Q: The target is the protein component of ribonuclease P from Acholeplasma, with this sequence: MKRVYSIKSKNELDLVFKEKKSVGNGYFVIYFIPHETPHFKYAISIGKKFGNAVERNQAKRRLRYIVSNYSNYINPKYRFVIVVRPQSNLLPYDLIKENITKLLIKAKLIEKEAQN

The starting minibinder is: FAELDRIIRGLRRVRNKDDLLELMFEFEDIKNRLEEEFRRRFRRARSRRGRREVEREYREYERKVEEIMRLAGKLFRKYMLRQ

A: Every structure and outcome here, and so every statement about binding, is computed rather than measured.

Q: The first round changes binder Glu28 to Gln. In helix 2, the glutamate hydrogen-bonds to target Ser22 and the Gly24 backbone, and lies against Gly24 and Val29. What happens?

A: Predicted binding is stronger, and this design becomes the template. Gln28 keeps the Ser22 bond and adds contact with target Val23, while binder Asn32 now bonds to the Gly24 backbone. A neutral amide probably suits this uncharged patch better than a carboxylate.

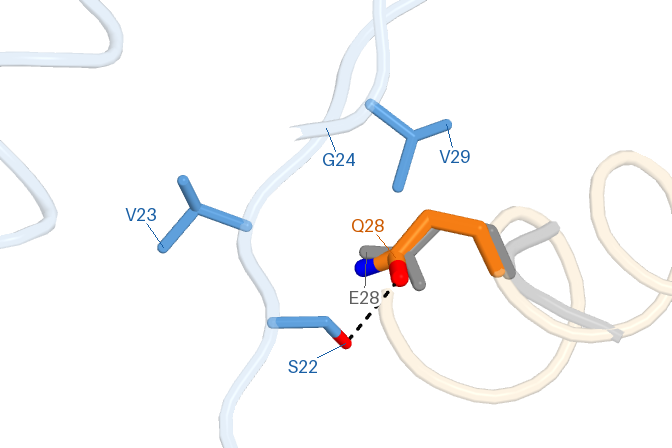
Glu28 to Gln by target Ser22, Val23, Gly24 and Val29, with the old side chain gray, the new one orange and the target blue. Dashes in these pictures mark polar contacts in a single prediction; the text follows the consensus of the predictions, so the two can differ.

Q: In helix 3, binder Met69 rests on target Lys20 and Tyr31. What about Met69 to Phe?

A: This gives stronger predicted binding and is carried forward. Phe69 holds those contacts and also reaches target Phe17, Lys21 and Ser22. Its broad ring seems to cover this partly aromatic surface more fully.

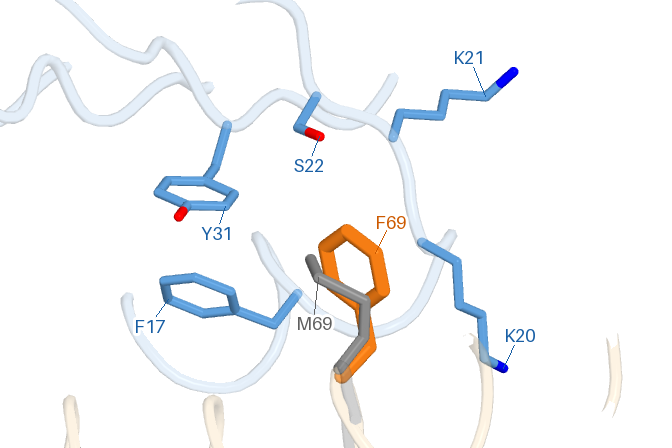
Met69 to Phe among target Phe17, Lys20, Lys21, Ser22 and Tyr31.

Q: Binder Asn32 has that hydrogen bond to the target's Gly24 backbone. How does Asn32 to His fare?

A: Predicted binding is much weaker, so Asn32 stays. His32 finds no steady partner and the binder shifts, separating its Asp18 from the target's Lys49 backbone and its Phe69 from Phe17. The bulkier ring probably cannot reproduce the amide's bonding geometry.

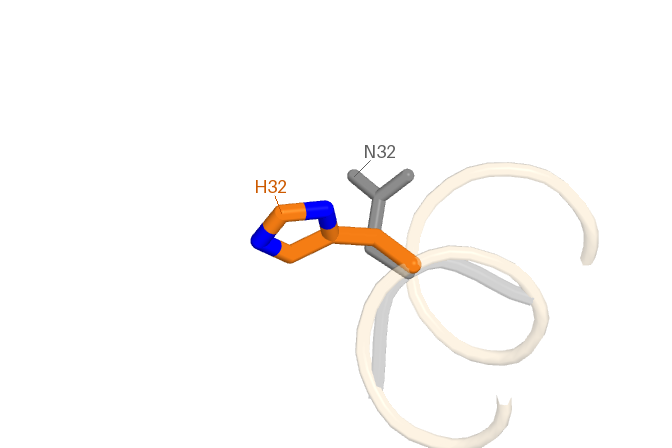
Asn32 to His, with the old binder overlaid on the new pose.

Q: And Gln28 to His, where the binder's glutamine bonds to target Ser22 and touches Gly24 and Val29?

A: The change is rejected, with far weaker predicted binding. His28 still touches Gly24 and Val29 but loses the Ser22 bond. The backbone bonds made by binder Asn32 to Gly24 and Asp18 to Lys49 go too. A rigid ring may be unable to reach where the flexible glutamine does.

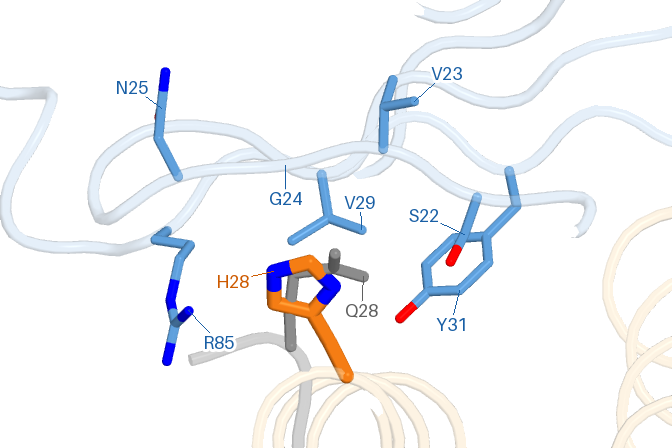
Gln28 to His near target Ser22, Gly24 and Val29.

Q: Binder Phe25, in helix 2, nestles against target Val29, Val83, Val84, Arg85 and Pro86. What does Phe25 to Val do?

A: It leaves predicted binding much weaker, and Phe25 is retained. Val25 reaches only Arg85. Binder Leu21 gains contact with target Ser45 and Ile46, but Asp18 loses its bond to Lys49. Valine is hydrophobic too, yet apparently too small to fill this largely nonpolar site.

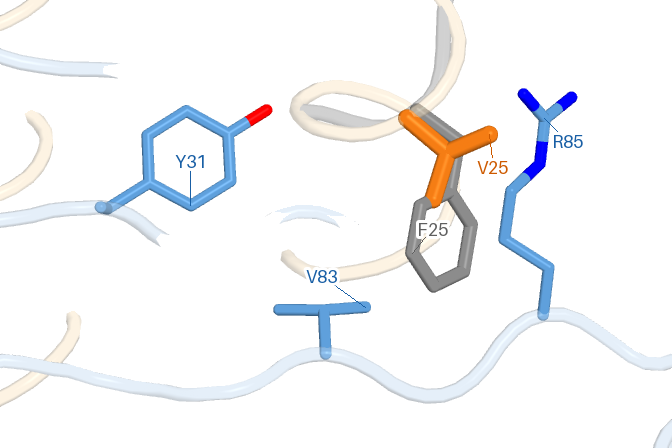
Phe25 to Val near target Tyr31, Val83 and Arg85, with the old binder overlaid on the new pose.

Q: Binder Phe76, in helix 3, lies against target Leu13, Phe17 and Val83. What comes of Phe76 to Tyr?

A: Weaker predicted binding, so the template stands. Tyr76 gains a hydrogen bond to target Ser45, and binder Arg77 a salt bridge to Asp14. However, the ring leaves Val83, as does binder Leu21, and binder Met80 leaves Leu13 and Val81. Accommodating the hydroxyl seems to cost more in hydrophobic packing than the polar contacts repay.

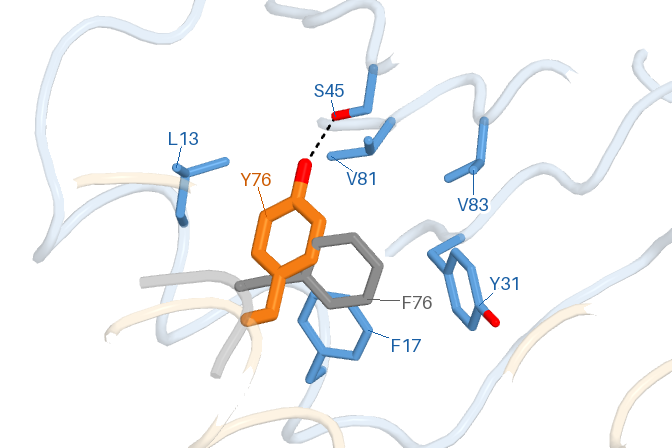
Phe76 to Tyr among target Leu13, Phe17, Ser45 and Val83.

Q: This round combines Arg77 to Thr and Leu81 to Phe. Binder Arg77, in helix 3, touches target Lys10, and Leu81, in the following loop, touches Ser9 and Lys10. What is the result?

A: Together they make predicted binding stronger, and both enter the template. Thr77 still meets Lys10, while Phe81 spreads over target Lys8, Ser9, Lys10 and Leu13. Wider packing could help, as could removing a positive charge beside lysines, but neither change can be credited alone.

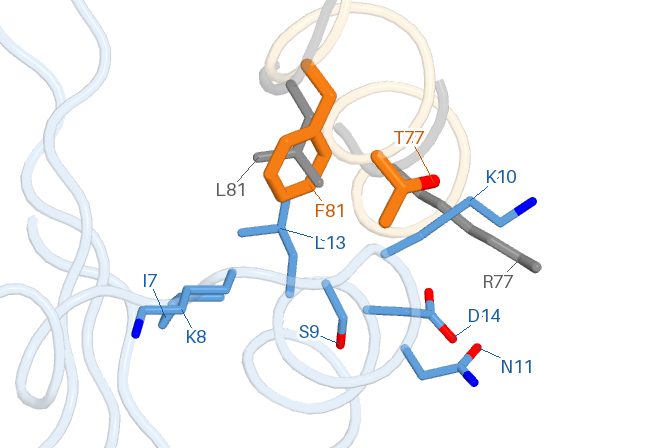
Arg77 to Thr and Leu81 to Phe beside target Lys8, Ser9, Lys10 and Leu13.

Q: Binder Asp29, in helix 2, forms a salt bridge with target Arg85. Suppose the change is Asp29 to Asn?

A: Predicted binding turns out weaker, and the aspartate remains. Asn29 only grazes Arg85, and binder Met80 loses contact with target Ala43. Since the side chains are similar in shape, the missing charge is the likely cause.

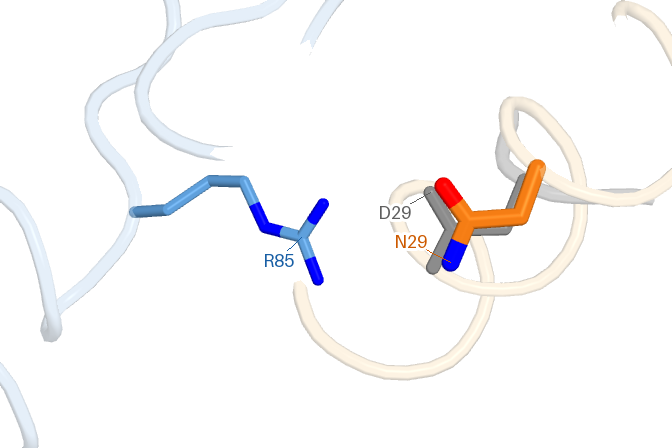
Asp29 to Asn beside target Arg85.

Q: Binder Glu66, in helix 3, leans on target Lys20. What does reversing its charge with Glu66 to Arg do?

A: Predicted binding is about the same, and the template keeps Glu66. Arg66 also leans on Lys20, suggesting that this contact depends little on charge.

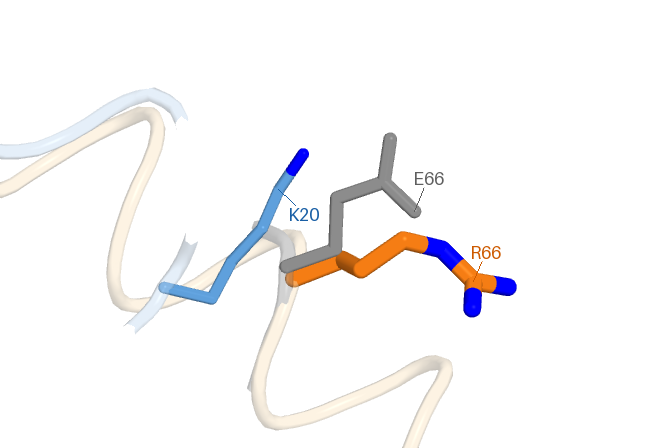
Glu66 to Arg beside target Lys20.

Q: What about Phe25 to Val together with Phe69 to Ile? Binder Phe25 occupies the target site around Val29, Val83 and Pro86, while Phe69 spans Phe17, Lys20 to Ser22, and Tyr31.

A: With both, predicted binding is far weaker, and neither is kept. No reliable bound arrangement emerges, so new contacts cannot be described. Losing both rings plausibly strips away too much packing, but Val25 was already very costly alone, leaving the share of Ile69 unknown.

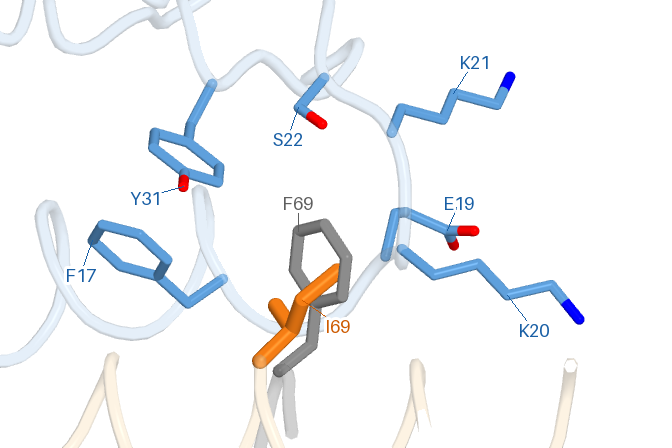
Phe69 to Ile, one of the paired changes, near target Phe17, Lys20, Ser22 and Tyr31.

Q: Binder Gln28 bonds to target Ser22 and contacts Val23, Gly24 and Val29. How does Gln28 to Leu compare?

A: Much weaker binding is predicted, so glutamine stays. The binder's placement becomes too uncertain to assign contacts. Leucine cannot hydrogen-bond through its side chain, and histidine also missed Ser22, which suggests that this bond matters and neutrality alone is not enough.

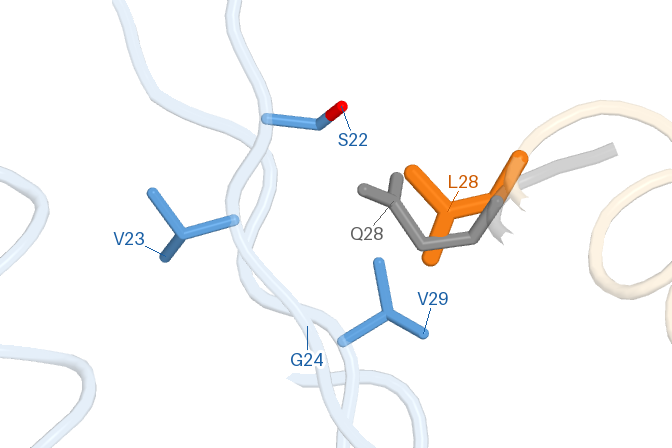
Gln28 to Leu near target Ser22, Val23, Gly24 and Val29.

Q: Binder Glu62, in helix 3, has no lasting contact with the target. What follows from Glu62 to Asp?

A: Predicted binding is stronger, making this the new template. Asp62 forms a salt bridge with target Lys20, binder Val65 settles against that lysine, and binder Lys31 gains a hydrogen bond to target Ser22. The charge is unchanged, so the shorter side chain presumably positions it better.

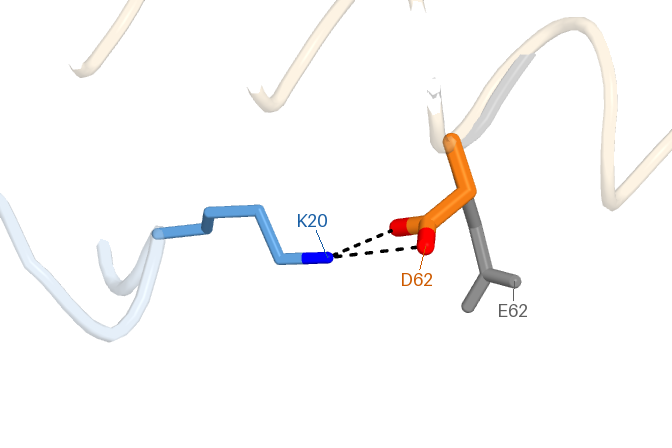
Glu62 to Asp beside target Lys20.

Q: Binder Glu66 still touches target Lys20. What happens with Glu66 to Trp?

A: There is little change in predicted binding, and Glu66 is kept. Trp66 extends across target Lys18, Glu19 and Lys20, while binder Lys31 loses a bond to Ser22. These may offset each other, or, as arginine suggested, the position may simply be tolerant.

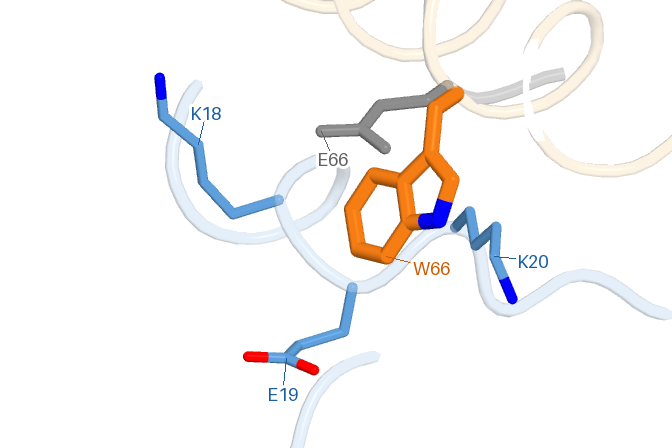
Glu66 to Trp beside target Lys18, Glu19 and Lys20.

Q: And Phe69 to Leu, where the binder's ring covers target Phe17, Lys20, Lys21, Ser22 and Tyr31?

A: Predicted binding becomes far weaker, and the ring stays. Leu69 touches only Lys20 and Tyr31. Farther off, binder Asp18 loses target Gly47 and Lys49, and binder Leu21 loses Val83. Leucine's reach resembles the original methionine's, supporting the idea that this site needs breadth as well as hydrophobicity.

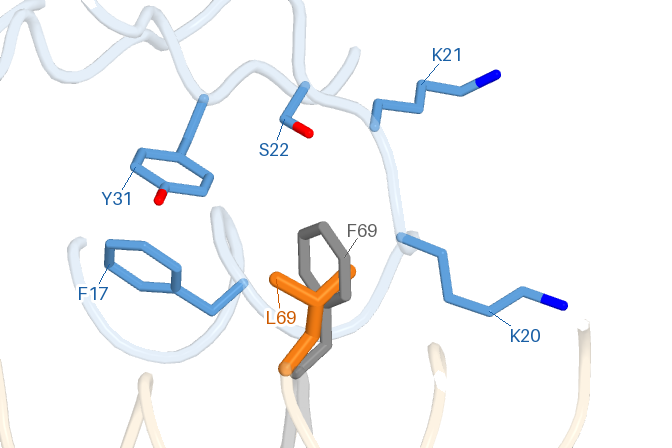
Phe69 to Leu among target Phe17, Lys20, Lys21, Ser22 and Tyr31.

Q: What does Phe69 to Ser do on that same target surface, from Phe17 across to Tyr31?

A: Again predicted binding is much weaker, leaving the template as it is. Ser69 retains only Lys20. Binder Lys31 switches its backbone partner from target Ser22 to Lys20, while binder Ala72 loses Phe17 and Phe76 loses Tyr31. A small polar residue probably leaves a gap that unsettles its neighbors.

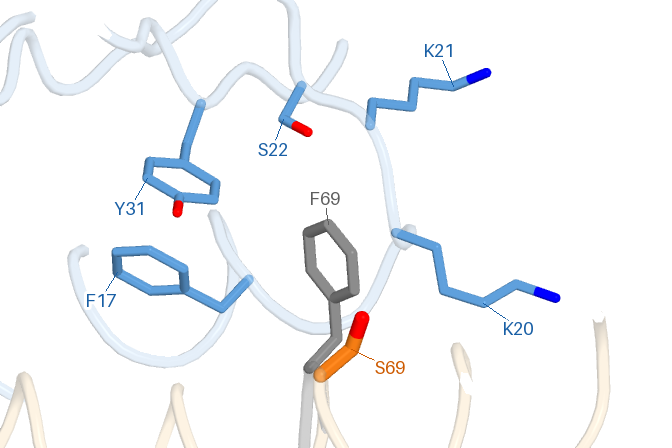
Phe69 to Ser among target Phe17, Lys20, Lys21, Ser22 and Tyr31.

Q: Binder Lys17, in helix 2, hydrogen-bonds to the backbone of target Ile46. How does Lys17 to Glu turn out?

A: Predicted binding is essentially unchanged, and Lys17 remains. Glu17 merely brushes target Ser45 and Ile46, while binder Asp18 loses Gly47 and Leu21 loses Val83. The contacts do not explain why these losses cost so little.

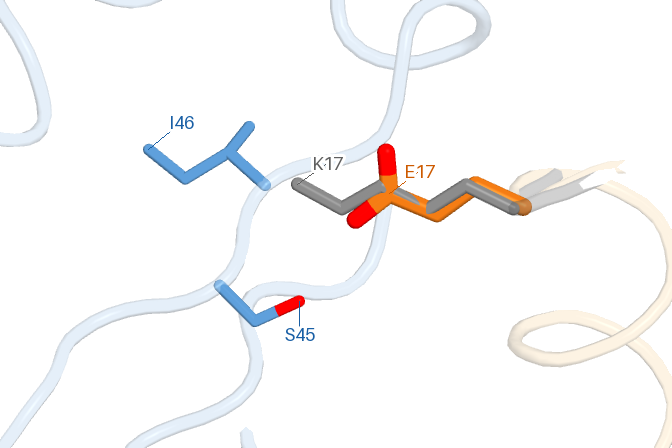
Lys17 to Glu beside target Ser45 and Ile46.

Q: Which design is best overall?

A: The template carrying Gln28, Asp62, Phe69, Thr77 and Phe81. Its predicted binding is far stronger than the starting design's, and its interface is modelled with confidence. Its sequence is: FAELDRIIRGLRRVRNKDDLLELMFEFQDIKNRLEEEFRRRFRRARSRRGRREVEREYREYDRKVEEIFRLAGKLFTKYMFRQ

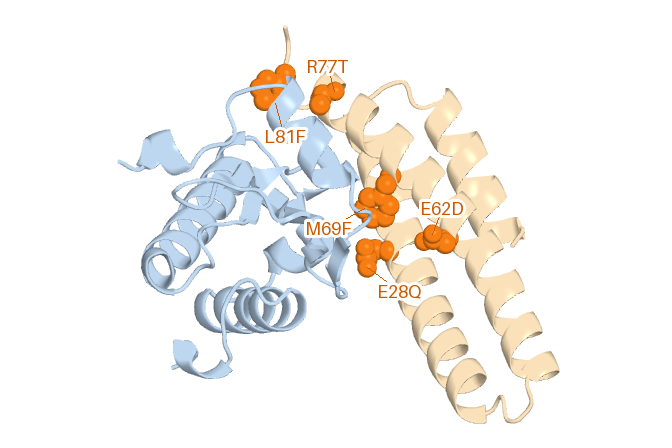
The final complex, with the target pale blue, the binder pale orange and the side chains that differ from the start as orange spheres.

Q: What does this target want from a binder?

A: The predictions favor phenylalanines at binder position 25, against target Val29, Val83 and Pro86; at 69, across Phe17, Lys20 and Tyr31; and at 76, against Phe17, Tyr31 and Val83. Along the target's strand at Ser22 and Gly24, they favor hydrogen-bonding amides, Gln28 and Asn32. Acids help where they form salt bridges, with binder Asp29 facing target Arg85 and Asp62 facing Lys20. Thr77 and Phe81 are favored as a pair near target Lys10 and Leu13.

Binder positions 17 and 66 tolerate the changes tried, including charge reversal. The predictions argue against smaller side chains at 25 or 69, a hydroxyl on the ring at 76, histidine at 28 or 32, leucine at 28, and removing the charge at 29.